Biochemist: What surface does this minibinder cover on its target, a TfoX N-terminal domain-containing protein from Actinomycetes?

Target: MKAHNPHELLARLNEIAAGLPFEVTTRPMMGGFIGYADGKVFVSISSGGLGVKLLPADQERALARPGATRMRHSADQPYSKTYITLSDKDIADDDVLTEWLLLAAKTAPAPKPRKKS

Starting binder: PKFVSFEEFKEILKKAAAENGVDFEKQFGAYAKVVYRHTAEAIGENPGLSDDELGDLIATDLDNKYDMDLDDPSRDVMLDVVKEVRKRIAAQ

In silico complex, binder last:
Amino acid sequence: MKAHNPHELLARLNEIAAGLPFEVTTRPMMGGFIGYADGKVFVSISSGGLGVKLLPADQERALARPGATRMRHSADQPYSKTYITLSDKDIADDDVLTEWLLLAAKTAPAPKPRKKS
Amino acid sequence: PKFVSFEEFKEILKKAAAENGVDFEKQFGAYAKVVYRHTAEAIGENPGLSDDELGDLIATDLDNKYDMDLDDPSRDVMLDVVKEVRKRIAAQ
């Protein structure tokens, strides 16, 4: 995988997000971005690429695609348990990227409730 | 404005983990630098948040991006870490 410009990936996400049936918001984090579908985390952007957060069965299906990998946010970190980095070809394909964003958003986790203050 | 060193931060994190009954190596060991960098980032970007709000924000971010699966005691660790770090910075 080659290094990416996170701002270019953000621009690509926002381009596709305009047609999605949920609100996409993002926050900068650690030189990249974390993205939310209606307030629920579903994507991560770093120099390593654009990763979609998926359930285990969907992860296996995504990994079967050429050039897809488990996301590593930096070289000194463990691989993500849930984020799969899409290939550059898949990111460039409107229909493919839309399908993965829809799937990630559909299974995005609800925020965990906090019982202590 | 001088932030604490990584080694000082790591000792703060280890102590807070122990005080909350959290196994530091299991929960934080591989992520200690990520926790350090994001804590520094979040403190700098959110000077108006309380220690509790800031610790909760950091813990939520770590869960969301790094899959740390922080339980309630581990989230309390982050609250204690923020409190101690900001206390030390203020004392400089």

Structural biologist: It covers hydrophobic strand residues, including Met29, Ile34 and Val41, and neighboring loops, with positive charges at Arg27, Lys53 and Lys112. The binder meets these through helices 2 and 3 and the following loop. All structures and binding effects here are predictions, not measurements.

Biochemist: With the starting binder as the baseline, what does Ala30→Gly/His38→Phe do?

Structural biologist: It ranks worse. Phe38 still lies against target Met29 and Met30, but Gly30 only grazes Pro78, where alanine packs. Glycine may also loosen helix 2, though neither change is isolated.

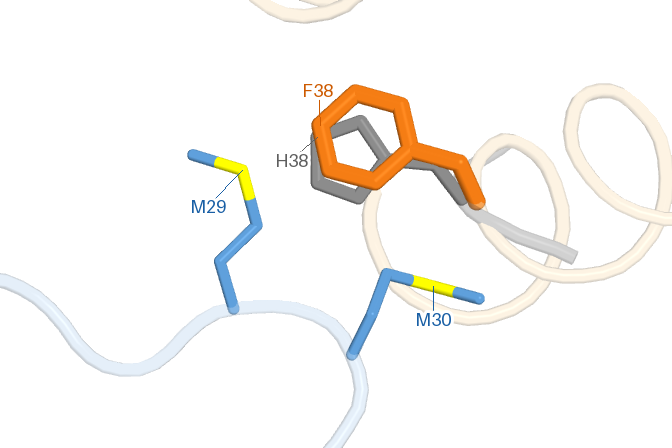
His38→Phe beside target Met29 and Met30, with the old side chain gray, the new orange and the target blue. These views use one predicted model apiece and draw its polar contacts as dashes; the discussion ignores those that don't recur across predictions.

Biochemist: And Arg37→Gln/Asp67→Ala/Asp76→Pro?

Structural biologist: Computed binding goes down sharply, with no reliable pose. In the baseline, the binder's loop residue Asp67 forms a salt bridge with target Lys53 and hydrogen bonds with Ser80 and Thr82. Alanine's side chain can do neither, and proline may disturb helix 4.

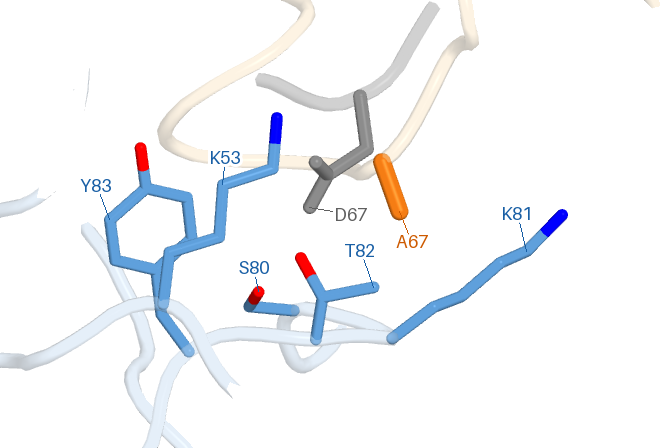
Asp67→Ala near target Lys53, Ser80 and Thr82.

Biochemist: What about Lys65→Gln/Asp76→Trp?

Structural biologist: This mutant ranks far worse and cannot be placed confidently. Binder Lys65 normally rests on target Met29, Ile34 and His73, while Asp76 has no steady contact. Losing lysine's long hydrocarbon stem is one possible cause.

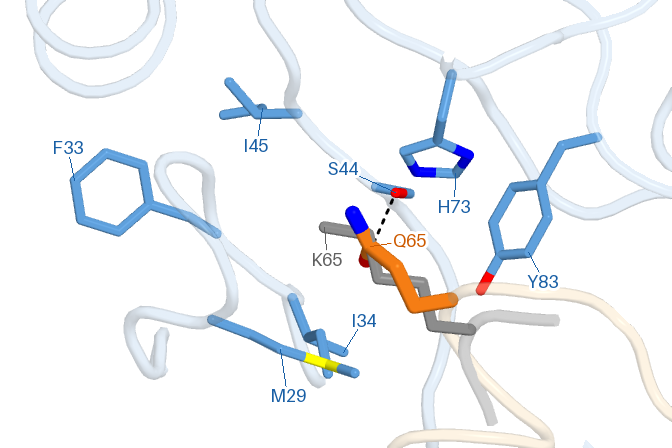
Lys65→Gln near target Met29, Ile34 and His73.

Biochemist: How does Thr60→Gln/Asn64→Asp fare?

Structural biologist: It ranks better and becomes the baseline. From helix 3, Gln60 reaches target Pro111 and hydrogen-bonds to the Lys112 backbone, whereas threonine has no steady partner. Asp64 keeps asparagine's contacts with target Val41 and Tyr83. Either the added reach or the negative charge could help.

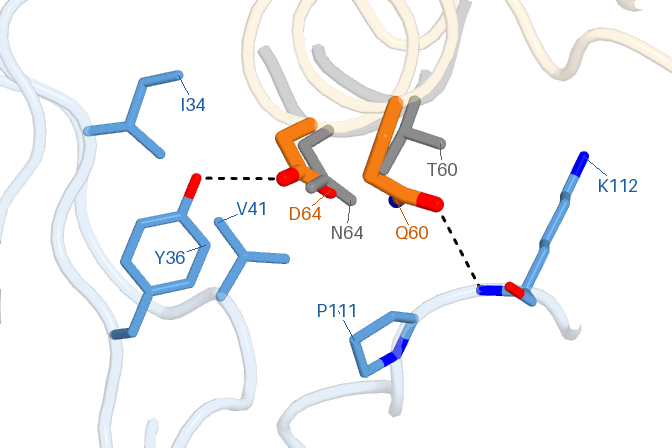
Thr60→Gln/Asn64→Asp with target Val41, Pro111 and Lys112.

Biochemist: What happens with Tyr31→Gly/Lys65→Phe/Tyr66→Pro?

Structural biologist: The predicted effect is strongly negative, and the pose shifts. Gly31 gives up target Pro78, and Pro66 trades Met29 and His73 for Tyr83. Glycine and proline may also destabilize their helices, so Phe65 cannot be judged separately.

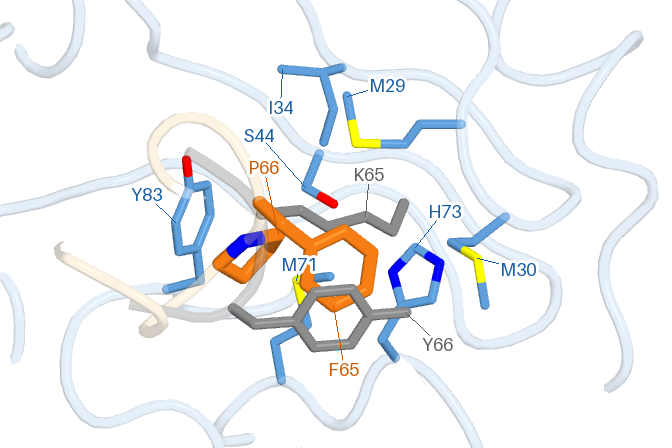
Lys65→Phe/Tyr66→Pro with target Met29, His73 and Tyr83.

Biochemist: And Tyr31→Met/Asp63→Trp/Asp67→Tyr?

Structural biologist: It ranks far worse, without a dependable pose. Bulky rings replace the aspartates that pair with target Lys112 and Lys53, plausibly spoiling both charge and fit.

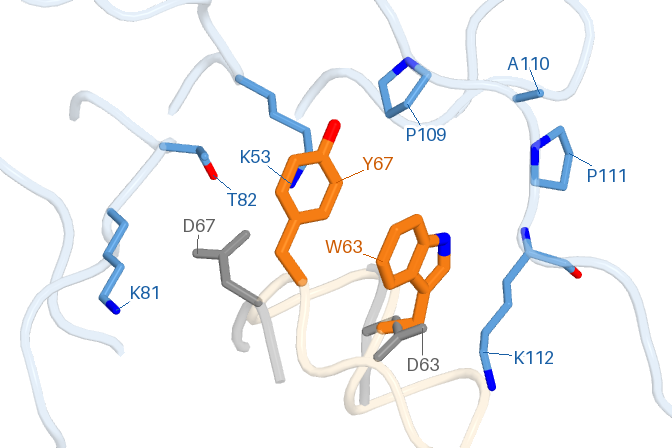
Asp63→Trp/Asp67→Tyr near target Lys53 and Lys112.

Biochemist: What does Ala30→Gly/Lys65→Phe give?

Structural biologist: Computed binding goes down. Phe65 retains lysine's packing partners but loses its hydrogen bond to the backbone of target Ile45. Gly30 could equally be responsible, since it appears in an earlier unfavorable mutant.

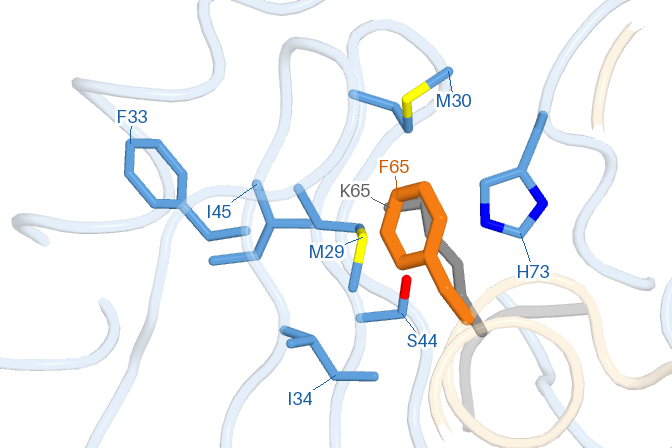
Lys65→Phe among target Met29, Ile34, Ile45 and His73.

Biochemist: How about Tyr31→Phe/Glu41→Ser/Asp67→Leu?

Structural biologist: The predicted effect is large and negative, and no trustworthy pose emerges. Leucine resembles aspartate in shape but cannot pair with target Lys53, suggesting that shape is insufficient at binder position 67. The other changes may contribute.

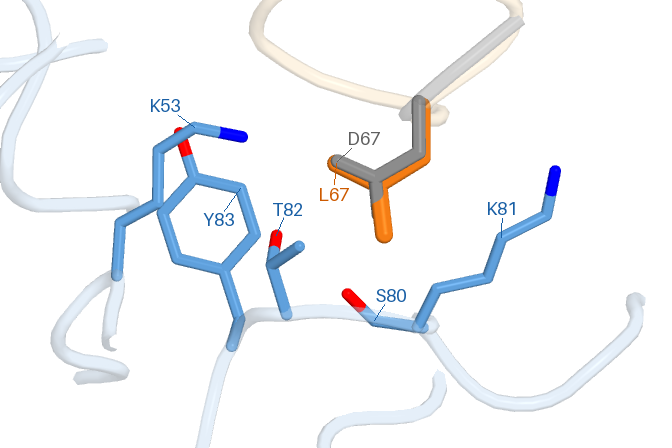
Asp67→Leu, overlaid on the baseline pose, near target Lys53 and Thr82.

Biochemist: And Glu41→His alone?

Structural biologist: It ranks worse. From helix 2, glutamate hydrogen-bonds to the backbone of target Met30, which histidine merely brushes. Binder Gln60 also loses its contacts, so the cost may extend across the interface.

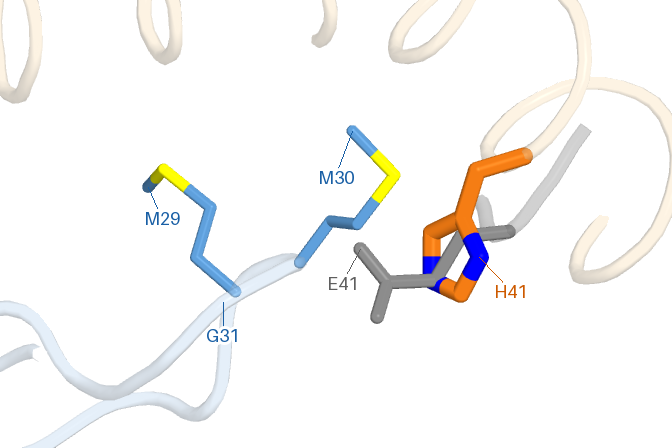
Glu41→His beside target Met30.

Biochemist: What about Asp56→Phe/Leu62→Glu/Asp67→Glu?

Structural biologist: Predicted binding goes down, although Glu67 keeps the salt bridge with target Lys53 and the bonds to Ser80 and Thr82. Phe56 forfeits a salt bridge with target Arg114, and Glu62 puts charge at a formerly hydrophobic helix position. Either could explain the drop.

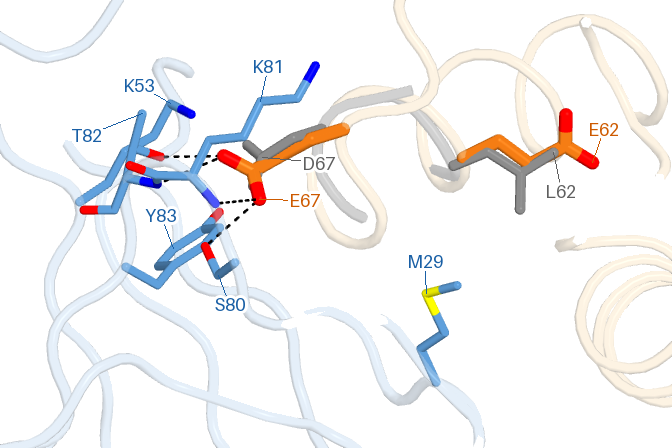
Leu62→Glu/Asp67→Glu with target Met29, Lys53 and Thr82.

Biochemist: And Val34→Pro/Asp67→His?

Structural biologist: That mutant ranks far worse. His67 still touches target Lys81 and Thr82, but aspartate's salt bridge and hydrogen bonds vanish. Pro34 has less contact with target Gln77 and may distort helix 2.

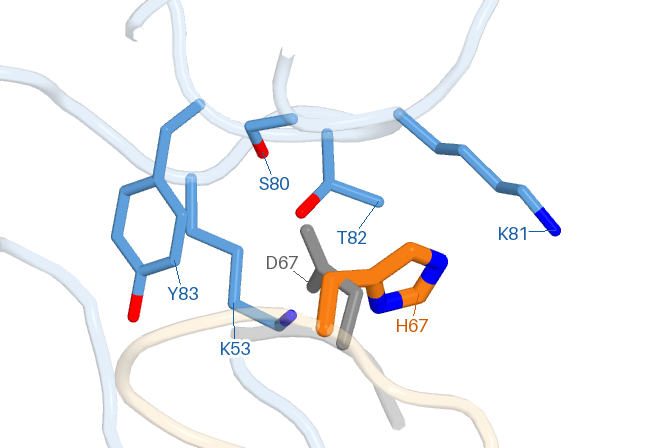
Asp67→His near target Lys53, Lys81 and Thr82.

Biochemist: What does Leu79→Ile do?

Structural biologist: The predicted effect is neutral, so the baseline stays. This helix 4 leucine only skims target Ser117, leaving little contact for isoleucine to lose.

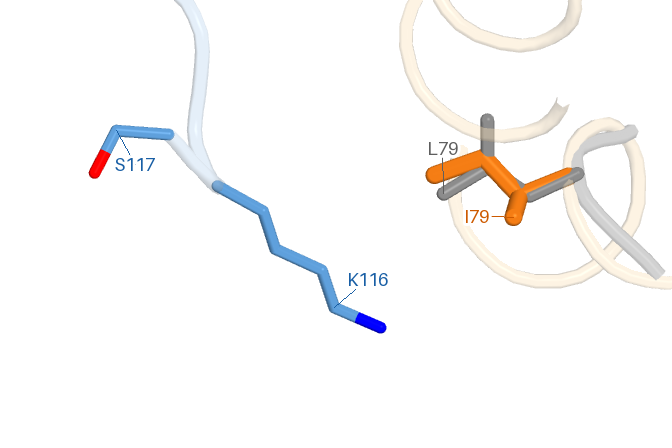
Leu79→Ile near target Lys116 and Ser117.

Biochemist: How does Glu41→Phe/Leu70→Phe compare?

Structural biologist: It ranks about the same and is not kept. Hydrogen bonds to target Met30 and Lys112 disappear, while Phe41 settles against Pro28, Met29 and Met30. New hydrophobic packing may offset the polar losses.

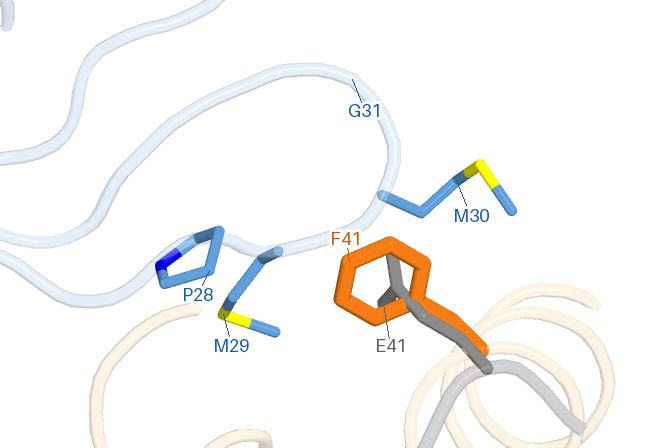
Glu41→Phe beside target Pro28, Met29 and Met30.

Biochemist: And Leu62→Thr/Leu79→Tyr?

Structural biologist: The predicted effect is negative. Tyr79 reaches target Lys116, but binder Thr62 and Tyr66 both lose touch with target Met29. Leu62 may support that part of the interface, consistent with the earlier glutamate mutant.

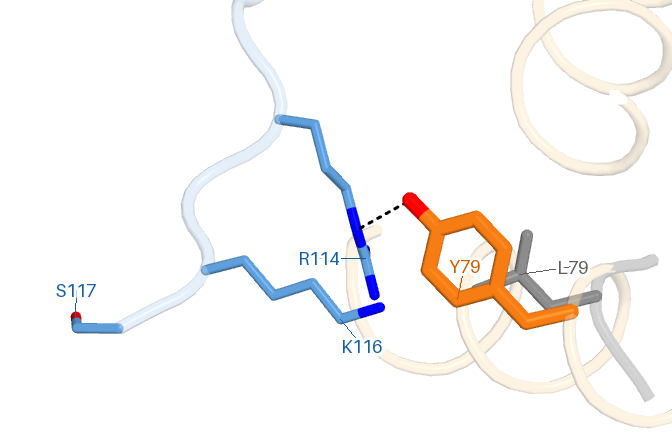
Leu79→Tyr near target Lys116 and Ser117.

Biochemist: What comes of Tyr31→Leu/Asp63→Glu/Leu79→Lys?

Structural biologist: It ranks worse. Leu31 still meets target Pro78, and Glu63 still pairs with Lys112. Binder Asp56 loses its salt bridge with target Arg114, but contacts at the changed positions offer no clear explanation.

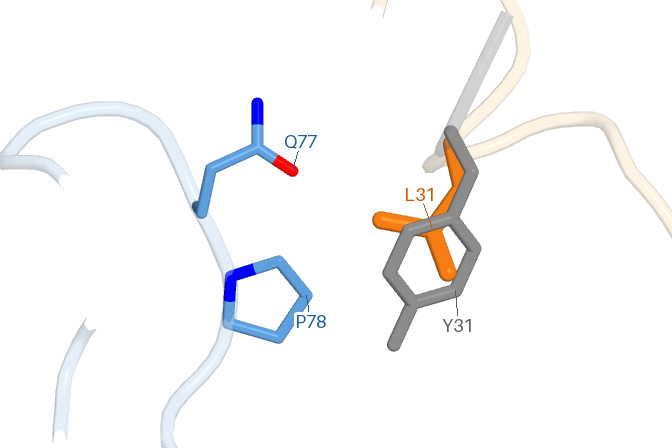
Tyr31→Leu beside target Gln77 and Pro78.

Biochemist: And Tyr31→Ser/Asp63→Glu/Asp64→Asn?

Structural biologist: Computed binding goes down steeply. The small serine no longer reaches target Pro78, and binder Asp67, though unchanged, loses its salt bridge with target Lys53. The effect of reverting position 64 cannot be separated out.

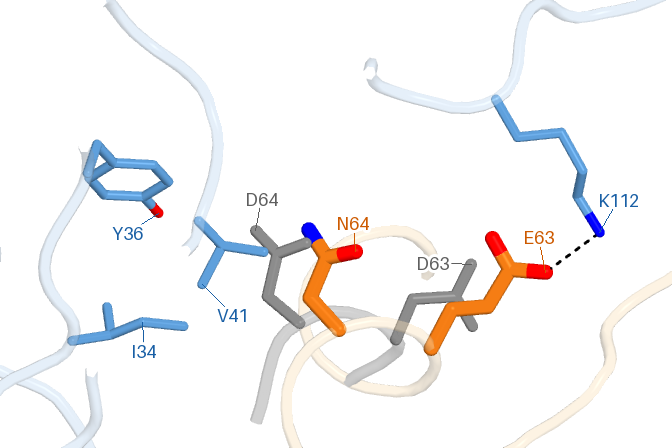
Asp63→Glu/Asp64→Asn with target Tyr36, Val41 and Lys112.

Biochemist: What about Leu57→Lys/Lys65→Phe/Leu70→Met?

Structural biologist: The predicted effect is positive, making this the baseline. Phe65 spreads across target Met29, Gly32, Phe33, Ile34 and His73, and its backbone gains a hydrogen bond to Ser44. That fit may outweigh Lys57 approaching the like-charged target Arg27 and Met70 losing a backbone bond to Lys112. Phe65 also occurs in two unfavorable mutants, so its companions apparently matter.

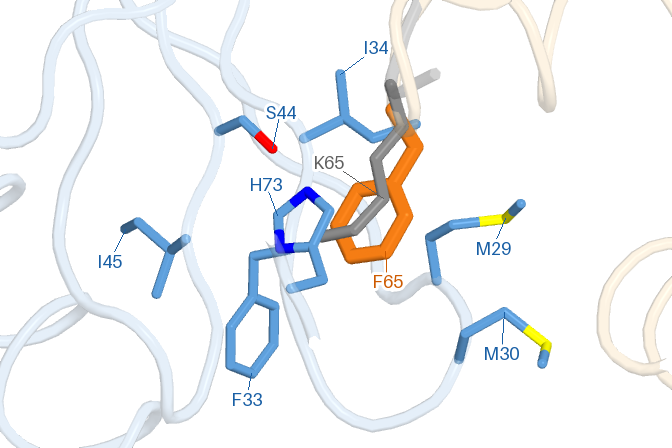
Lys65→Phe among target Met29, Phe33, Ile34 and His73.

Biochemist: And His38→Tyr?

Structural biologist: Computed binding goes up, and the change is kept. In this baseline, histidine contacts only target Met29, while tyrosine covers Met30 too. The larger aromatic ring probably suits these flexible, nonpolar side chains.

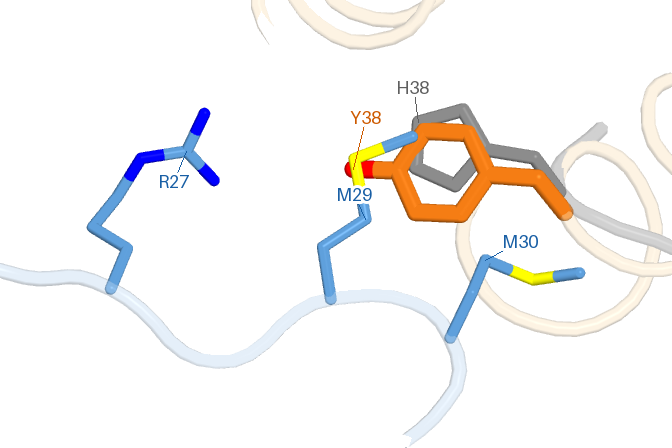
His38→Tyr beside target Met29 and Met30.

Biochemist: How does Tyr31→Ser/Tyr38→Phe fare?

Structural biologist: It ranks far worse. Phe38 holds both target methionines, but binder Ser31 and Ala30 lose target Pro78. That points toward position 31, although the missing hydroxyl at 38 may also matter.

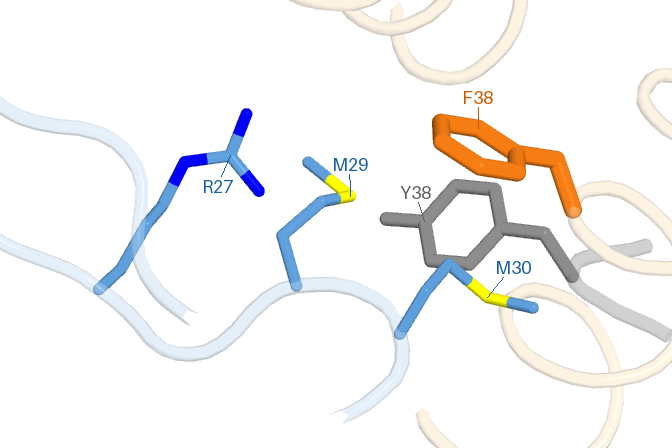
Tyr38→Phe beside target Met29 and Met30.

Biochemist: Which design is best overall?

Structural biologist: The one carrying His38→Tyr/Leu57→Lys/Thr60→Gln/Asn64→Asp/Lys65→Phe/Leu70→Met. It ranks far better than the start, with a confidently predicted interface.

Its sequence: PKFVSFEEFKEILKKAAAENGVDFEKQFGAYAKVVYRYTAEAIGENPGLSDDELGDKIAQDLDDFYDMDMDDPSRDVMLDVVKEVRKRIAAQ

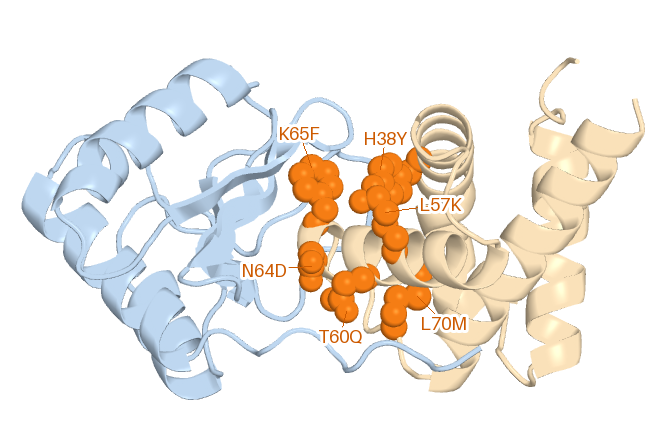
The final complex, with the target pale blue, the binder pale orange and the changed side chains as orange spheres.

Biochemist: So what does this target want from a binder?

Structural biologist: The predictions favor aromatic packing surrounded by acidic side chains. Binder Tyr38, Phe65 and Tyr66 cover the patch around target Met29, Met30 and His73, though only Tyr38 has an isolated benefit. Binder Ala30 and Tyr31 cover target Pro78, and Leu62 adds packing on Met29. Binder Asp67 pairs with target Lys53 and bonds to Ser80 and Thr82, while binder Asp61 pairs with target Arg27 and Asp64 bonds to target Tyr36.

Mostly from combined changes, the predictions argue against removing the carboxylate at 67, shrinking Tyr31, making position 62 polar, or putting glycine or proline into the contacting helices.